Fitting an antibody Fv to Immunity protein 53

The surface this antibody covers on Immunity protein 53, from Cohaesibacter, consists mostly of strands, bordered by loops and helical residues. It mixes acidic, neutral polar and hydrophobic side chains.

Target sequence: MNVSKIEAWFKDRCDGDWEHQGGITIETTDNPGWYILIEFDDLKHGVDSTIKERNILRSDSDFIMFNYQKEAQSLEISCGVNNLSEALEIFLGLED

Starting antibody: VH: DVQLQESGPGLVKPSQSLSLTCTVTGYSNTSRYRLNWIRQFPGNKLEWMGYISPSGRLLYNPSLKSRISITRDTSKNQFFLQLNSVTTEDTATYYCAITRRMIMYWGQGTLVTVSA VL: DIVLTQSPTIMSVSPGEKVTLTCSASSSDIGNSIYWYQQKPGSSPKVWIYSATMLASGVPARFSGSGSGTSYSLTISSMEAEDAASYFCLQYSSFPLTFGGGTKLELK

Predicted structure:
């Protein structure tokens, strides 16, 4: 996973307004693993609601779970400790 | 280690406003989490009332429509509920909760009785 | 709104018996976004099972979660006295977030 893809995603969506009330939060979890919250603007950004069909469960430590919430204009991702890059690539592939 | 504590009046008259404060301790920054209010009616039915998101976005249960207002003060690790035009049907135990990674961590709850 | 139905409302179980609590959803589009909360009298709900199958920290191994589509379950392999409580399911797939009506599990 090249971090510049995340940078490009964010840069392409900045309009002087959205980035003050939306964006991406990435944090570690104590399970361990990663949690990602993406808050988007449906009028400016599309998120494919079928992303939850891309959920992956290989083991307790090798998983990716997508939770798309149209009403909240948000996508939440939980994943295992080694799944951060894979999860973001899936997300970016659906956005692109 | 996270502790949430609700505070506010336990008795409110019909047609007035219910105002509650949630104080969060054990975290250095609550602005990273969804901050929710939930209530539990007599008979134990639970209702999610709404939240304020990390970016400050509000989402309310449609059942409460324009009666509800949620605000926060991140410098004090506090967030607030206001419920307007209450009736006796708003009598419930009110909980604040933070959502961390889609899991809710609940406060201790405070009973609010609405009666004349 | 997604309606979650928990039946029965009250269940009495002898020590050592297997317990299965069910949560039925009005939508098949919930996936793993079902969460179980345990509530003892006088206390607030505590997360017990998250993402349909994952045990919260400190939850005894006798608990398990399962299900998909419209049917989800919380199972206790062998009932213990400390397991007596009310159990609520929550869907976190669609807003408003909604809870089941709860099942009160009693020790007989």

The effect of each edit is inferred from a predicted interface, so structures and outcomes alike are computed, not measured. Numbering is sequential along each chain. Antibody residues are marked heavy-chain or light-chain, and unmarked residues belong to the target. Each candidate is built from, and compared with, the working design, meaning the best so far.

Problem 1. Heavy-chain Ser53 hydrogen-bonds to Glu39, heavy-chain Pro54 rests on Leu37, and light-chain Asn32 touches Met65. Heavy-chain Arg101 lies against Thr29 and Tyr35 and forms a salt bridge with Asp30. What follows from heavy-chain Ser53His, Pro54Val and Arg101Ala with light-chain Asn32Pro?

Solution. The modelled interface is about as good as before, so the starting antibody remains the working design. The histidine still bonds to Glu39, the new proline meets Met65, the alanine keeps only Tyr35, and the valine leaves Leu37. Gains and losses may cancel.

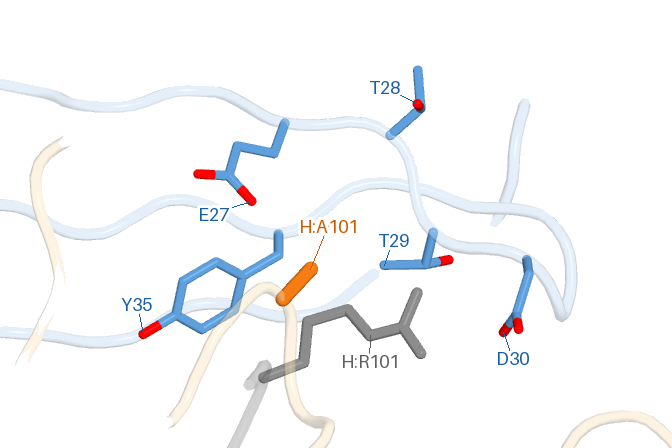
Heavy-chain Arg101Ala near Thr29, Asp30 and Tyr35, with the old side chain gray, the new one orange and target residues blue. These views use one predicted model apiece and draw its polar contacts as dashes; only those that persist from model to model count as bonds in the text.

Problem 2. Heavy-chain Leu59, in CDR-H2, sits against Glu71 and Ala72. What does heavy-chain Leu59Val do?

Solution. The modelled interface deteriorates, and the edit is dropped. The antibody cannot be placed reliably, so its contacts are unknown. Valine may be too short to reach these residues.

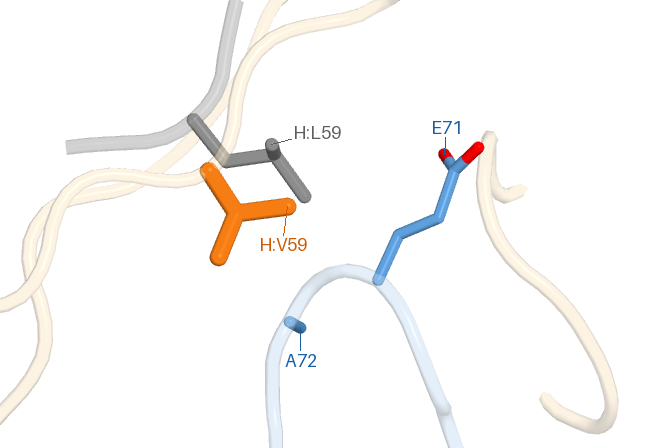
Heavy-chain Leu59Val beside Glu71 and Ala72.

Problem 3. Heavy-chain Arg100, in CDR-H3, only grazes Glu27. How does heavy-chain Arg100Lys fare?

Solution. The modelled interface holds level, and arginine stays. Lysine finds no lasting partner, but it preserves the charge and probably has little contact to lose.

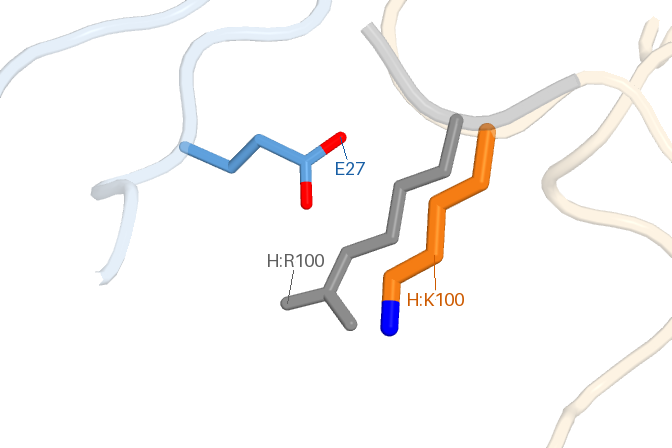
Heavy-chain Arg100Lys shown with Glu27.

Problem 4. Light-chain Asp29 pairs with Lys52, and light-chain Tyr50, in the framework, hydrogen-bonds to Asn31. Light-chain Tyr92 bonds through its backbone to Asn67 and Gln69, while light-chain Phe95 covers Gln69, Glu71 and Ala72. What happens with light-chain Asp29Glu, Tyr50Lys, Tyr92Val and Phe95Met?

Solution. This candidate is set aside because the modelled interface deteriorates. No dependable arrangement of the complex emerges. Removing several aromatic rings may cost packing, though no single edit can be blamed.

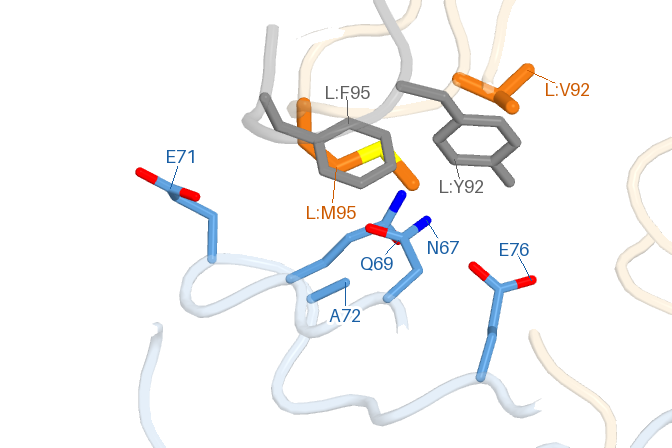
Light-chain Phe95Met and Tyr92Val near Asn67, Gln69, Glu71 and Ala72.

Problem 5. Light-chain Ser94, in CDR-L3, hydrogen-bonds to Glu71. What is the effect of light-chain Ser94Arg?

Solution. There is no clear change in the quality of the modelled interface, and the edit is not kept. Arginine forms a salt bridge with Glu71, but heavy-chain Arg32 loses its bridge to Glu27, perhaps offsetting the gain.

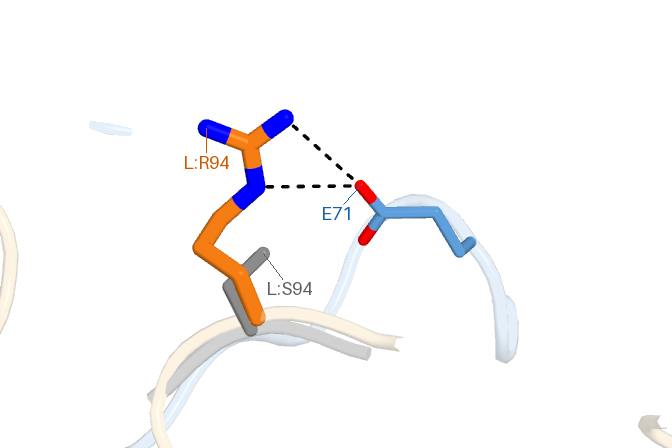
Light-chain Ser94Arg beside Glu71.

Problem 6. Heavy-chain Arg101, in CDR-H3, lies along Thr29 and Tyr35 and pairs with Asp30. What does heavy-chain Arg101His do alone?

Solution. The modelled interface improves greatly, and this candidate becomes the working design. Histidine gives up Asp30, keeps the packing and hydrogen-bonds to Glu27. Elsewhere, heavy-chain Tyr51 bonds to Gln69 and heavy-chain Met102 reaches Ser78. A compact polar ring seems to suit this strand surface better than a long, flexible arginine, and it offers bonding that the earlier alanine cannot.

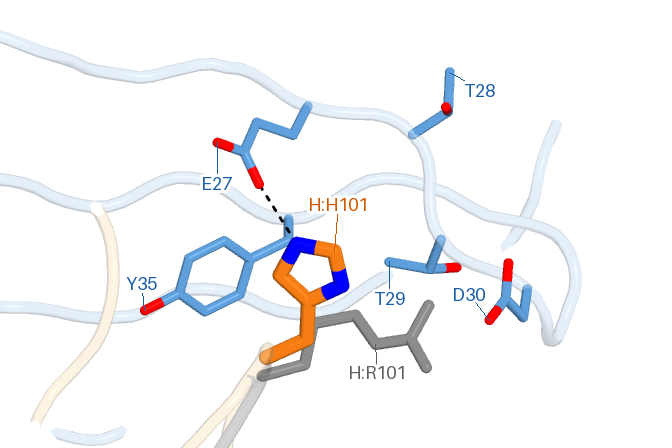
Heavy-chain Arg101His among Glu27, Thr29, Asp30 and Tyr35.

Problem 7. Heavy-chain Arg32, in CDR-H1, now only brushes Glu27. What comes of heavy-chain Arg32Gly?

Solution. The modelled interface neither improves nor deteriorates appreciably, so the working design stands. Glycine makes no persistent contact, which suggests that the arginine contributes little here.

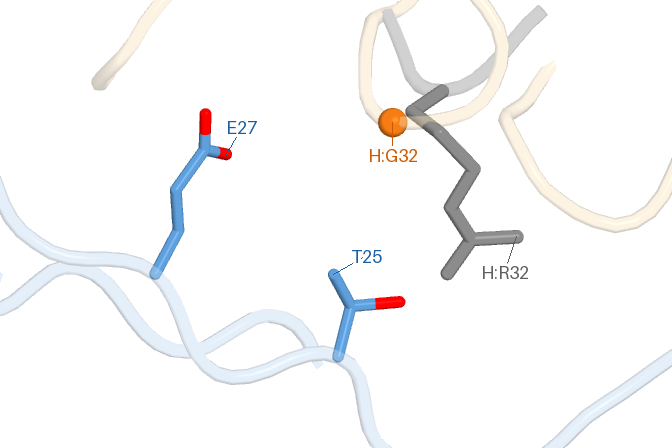
Heavy-chain Arg32Gly shown with Thr25 and Glu27.

Problem 8. Light-chain Met54, in CDR-L2, leans on Phe63. How does light-chain Met54Phe compare?

Solution. The modelled interface improves, and the edit is carried forward. Phenylalanine touches Met65 as well as Phe63, so its broad nonpolar ring probably covers this hydrophobic patch more fully.

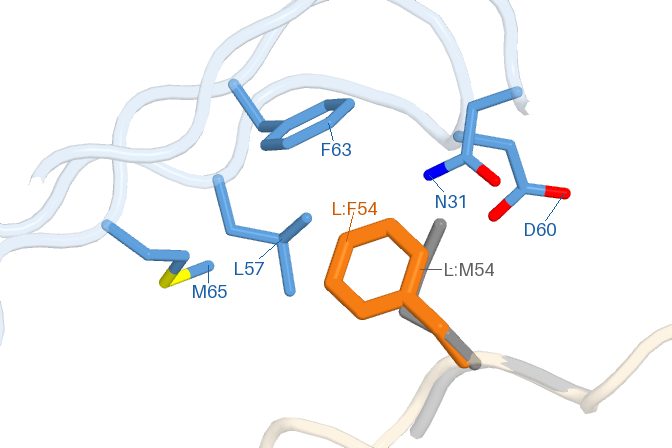
Light-chain Met54Phe near Leu57, Phe63 and Met65.

Problem 9. Light-chain Phe54 covers Phe63 and Met65. Light-chain Tyr92, besides its backbone bonds, now lies against Asn67 and Glu76 and hydrogen-bonds to the latter. What do light-chain Phe54Tyr and Tyr92Phe do together?

Solution. The modelled interface deteriorates sharply, and neither edit is kept. The new tyrosine meets Leu57 instead of Phe63 and Met65, the new phenylalanine retains only the backbone bonds, and light-chain Asp29 loses its salt bridge. Adding a hydroxyl at a hydrophobic patch, removing one beside an acid, or both could be responsible.

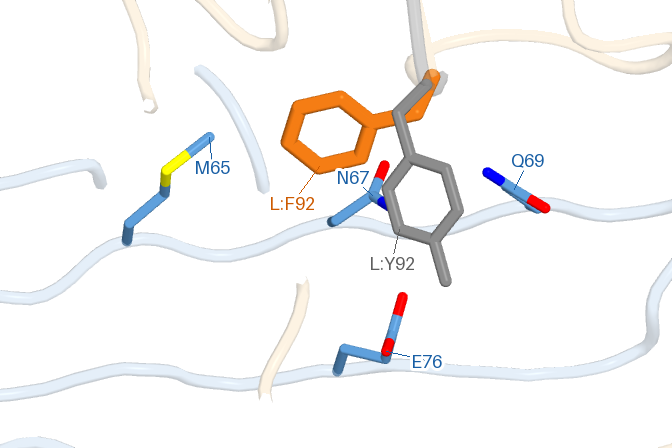
Light-chain Tyr92Phe near Asn67, Gln69 and Glu76.

Problem 10. Heavy-chain Arg57, in CDR-H2, hydrogen-bonds to the backbone of Phe40, Ala72 and Gln73. Light-chain Tyr92 engages Asn67, Gln69 and Glu76. What results from heavy-chain Arg57Ser with light-chain Tyr92Glu?

Solution. A large deterioration of the modelled interface rules this candidate out. Its placement is too uncertain to show contacts. Serine plausibly lacks the reach of arginine, and glutamate may be repelled by Glu76.

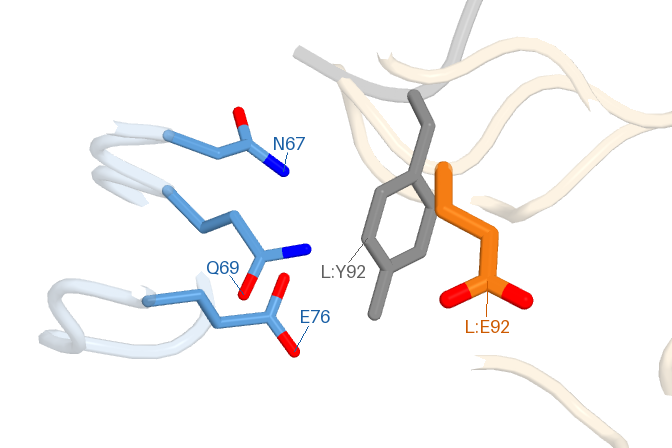
Light-chain Tyr92Glu shown with Asn67, Gln69 and Glu76.

Problem 11. Heavy-chain Ser53, in CDR-H2, bonds to Glu39, and light-chain Phe95 rests on Glu71. How do heavy-chain Ser53Arg and light-chain Phe95Tyr fare?

Solution. The modelled interface deteriorates severely, and both are discarded. Arginine gains a salt bridge to Glu39 and a bond to the Ala72 backbone, while tyrosine hardly reaches Glu71. Heavy-chain Pro54 and Ser55 lose their packing against the target's Leu37 and Gln21. The bulky arginine may displace its own loop despite the matching charge.

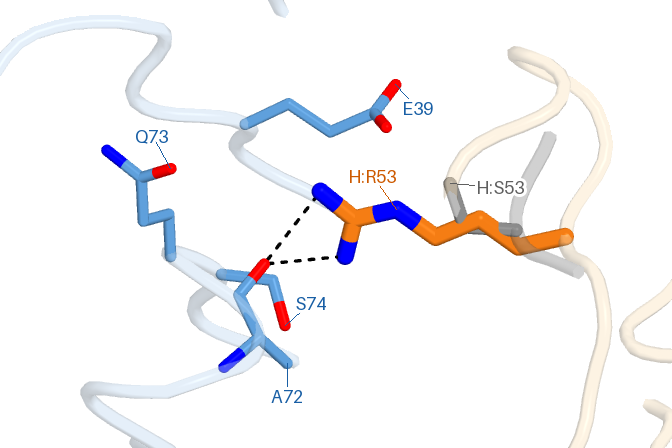
Heavy-chain Ser53Arg near Glu39, Ala72 and Gln73.

Problem 12. Heavy-chain Met102, in CDR-H3, nestles against Asn67, Glu76 and Ser78, and light-chain Asp29 pairs with Lys52. What follows from heavy-chain Met102His and light-chain Asp29Gln?

Solution. The working design stays, since the modelled interface deteriorates greatly. Histidine touches Tyr35 and bonds to Ser78 but leaves Asn67 and Glu76. Glutamine holds Lys52 only through its own backbone. The cost may lie in losing methionine's flexible fit, the charge pair, or both.

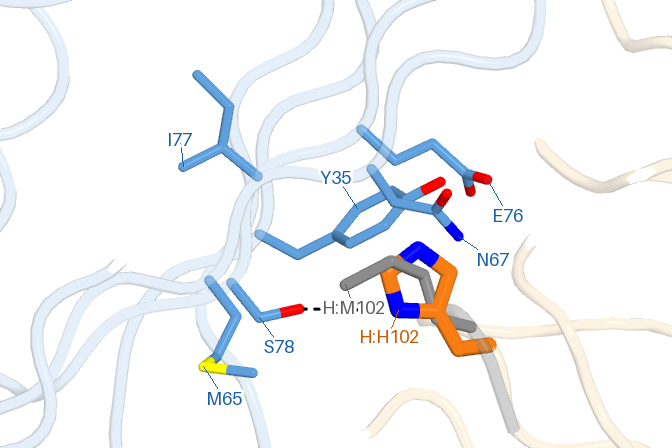
Heavy-chain Met102His among Tyr35, Asn67, Glu76 and Ser78.

Problem 13. Heavy-chain Arg57 bonds to the target's backbone, and light-chain Tyr50 to Asn31. Light-chain Tyr92 engages Asn67, Gln69 and Glu76, and light-chain Phe95 meets Glu71. What happens with heavy-chain Arg57Ser plus light-chain Tyr50Gln, Tyr92Phe and Phe95Val?

Solution. The modelled interface deteriorates by a wide margin, and nothing is carried forward. Serine has no stable partner, glutamine merely skims Met65, and the new phenylalanine lacks the Glu76 contact, although valine still holds Glu71. CDR-H2 also loses contacts with Gln21, Leu37 and Glu39, hinting that the arginine helps anchor that loop.

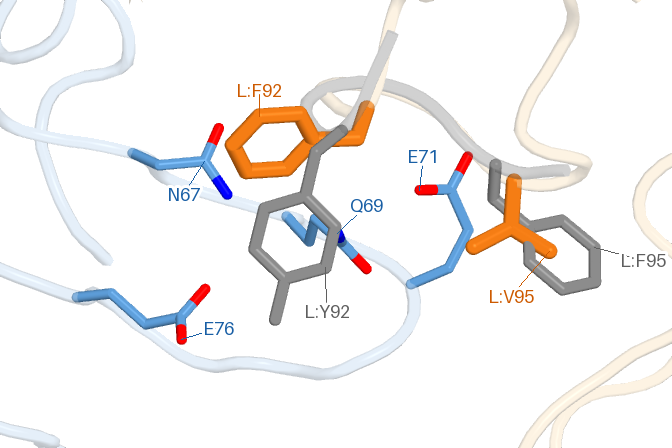
Light-chain Tyr92Phe and Phe95Val near Asn67, Gln69, Glu71 and Glu76.

Problem 14. Light-chain Asn32, in CDR-L1, now just grazes Asn55. Light-chain Ser93, in CDR-L3, lightly touches Asn67, Tyr68 and Gln69. What do light-chain Asn32Tyr and Ser93Gly do?

Solution. The modelled interface improves, and both edits enter the working design. Tyrosine spreads across Asn55, Leu57 and Met65, while glycine keeps the same faint contacts as serine. Added hydrophobic coverage is the likelier explanation, but the edits are not tested separately.

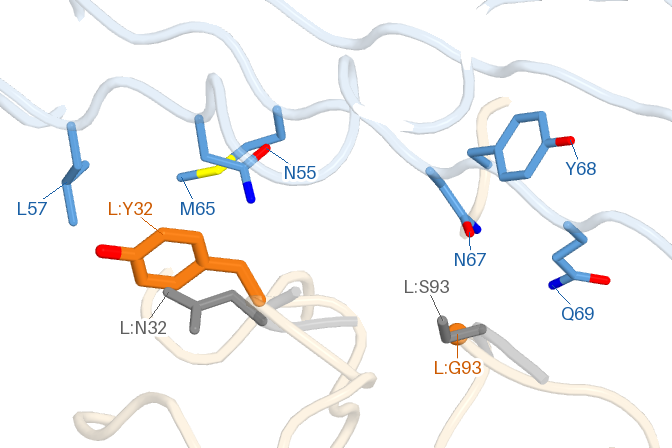
Light-chain Asn32Tyr and Ser93Gly near Asn55, Leu57, Met65 and Gln69.

Problem 15. Heavy-chain Arg34, in CDR-H1, bonds to Ser74 and forms a salt bridge with Glu76. Light-chain Ser33 brushes Asn67, light-chain Ser94 brushes Gln69, and light-chain Leu97 has no regular contact. What comes of heavy-chain Arg34Phe with light-chain Ser33Asn, Ser94Gln and Leu97Phe?

Solution. All four are adopted, because the modelled interface improves. Heavy-chain Phe34 lies against Leu37 and Glu76, and light-chain Phe97 against Gln69. Light-chain Asn33 hydrogen-bonds to Asn67 and the Phe66 backbone, while light-chain Gln94 remains peripheral. Together, the new packing and bonds apparently outweigh losing both the salt bridge and the bond from light-chain Tyr92 to Glu76.

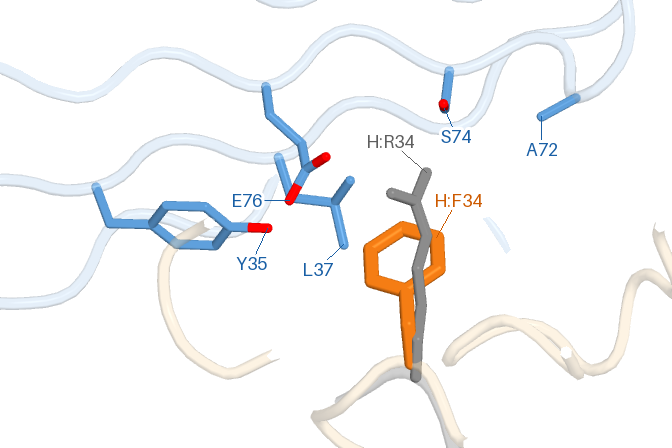
Heavy-chain Arg34Phe among Leu37, Ser74 and Glu76.

Problem 16. Heavy-chain Phe34 contacts Leu37 and Glu76, heavy-chain Leu59 contacts Glu71 and Ala72, and heavy-chain Arg100 now pairs with Asp30. The backbone of light-chain Gly93 bonds to Gln69. How do heavy-chain Phe34Lys, Leu59Ile and Arg100Lys fare with light-chain Gly93Ala?

Solution. The modelled interface deteriorates, leaving the working design in place. Heavy-chain Lys34 forms a salt bridge with Glu76 and alanine keeps the backbone bond, but isoleucine retains only Ala72 and heavy-chain Lys100 scarcely reaches Asp30. Heavy-chain Pro54 also leaves Leu37. The new charge pair probably cannot repay these losses.

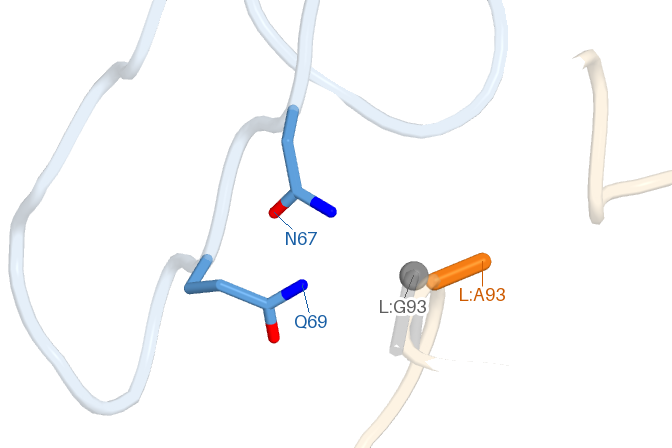
Light-chain Gly93Ala beside Asn67 and Gln69.

Problem 17. Heavy-chain Phe34 rests on Leu37 and Glu76, and heavy-chain Tyr51 skims Ala72 and Ser74. Light-chain Gly31 grazes Asn55, and light-chain Gly93 bonds to Gln69. What results from heavy-chain Phe34Leu and Tyr51Gly with light-chain Gly31Pro and Gly93Lys?

Solution. The modelled interface deteriorates steeply, and the candidate is dropped. Lysine pairs with Glu53 and bonds to the Tyr68 backbone, and proline still grazes Asn55. Neither leucine nor the new glycine holds the target, and CDR-H2 loses bonds to Glu39 and Phe40. Removing the heavy-chain rings may leave that loop poorly supported.

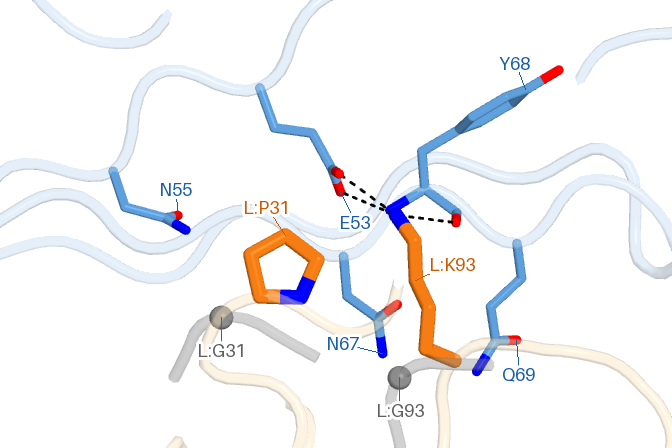
Light-chain Gly93Lys and Gly31Pro near Glu53, Asn55, Tyr68 and Gln69.

The best design overall is candidate 15, whose modelled interface is confidently predicted and greatly improved over the start. It carries heavy-chain Arg34Phe and Arg101His with light-chain Asn32Tyr, Ser33Asn, Met54Phe, Ser93Gly, Ser94Gln and Leu97Phe.

Final antibody: VH: DVQLQESGPGLVKPSQSLSLTCTVTGYSNTSRYFLNWIRQFPGNKLEWMGYISPSGRLLYNPSLKSRISITRDTSKNQFFLQLNSVTTEDTATYYCAITRHMIMYWGQGTLVTVSA VL: DIVLTQSPTIMSVSPGEKVTLTCSASSSDIGYNIYWYQQKPGSSPKVWIYSATFLASGVPARFSGSGSGTSYSLTISSMEAEDAASYFCLQYGQFPFTFGGGTKLELK

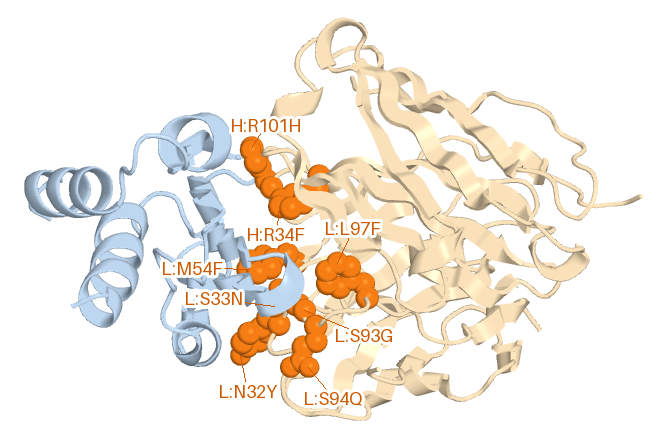
The whole final complex, with the target pale blue, the antibody pale orange and side chains that differ from the start as orange spheres.

Against this target, the predictions favor rings laid over the strands, supported by hydrogen bonds. The clearest evidence, from single edits, is for histidine at heavy-chain 101, against Glu27, Thr29 and Tyr35, and phenylalanine at light-chain 54, on the hydrophobic patch around Phe63. Grouped edits support aromatic side chains at heavy-chain 34 and light-chain 32 and 97, along with asparagine at light-chain 33 and glycine at light-chain 93.

The predictions also favor keeping heavy-chain Leu59 against Glu71 and Ala72. Less directly, they support a small heavy-chain Ser53 at Glu39, a long heavy-chain Arg57 reaching the target's backbone, a flexible heavy-chain Met102, and aromatic light-chain Tyr92 and Phe95. They disfavor shortening heavy-chain Leu59, removing several interface rings at once, or trading packing for charge pairs. Although the surface is rich in acidic residues, no candidate that introduces an arginine or lysine improves the modelled interface.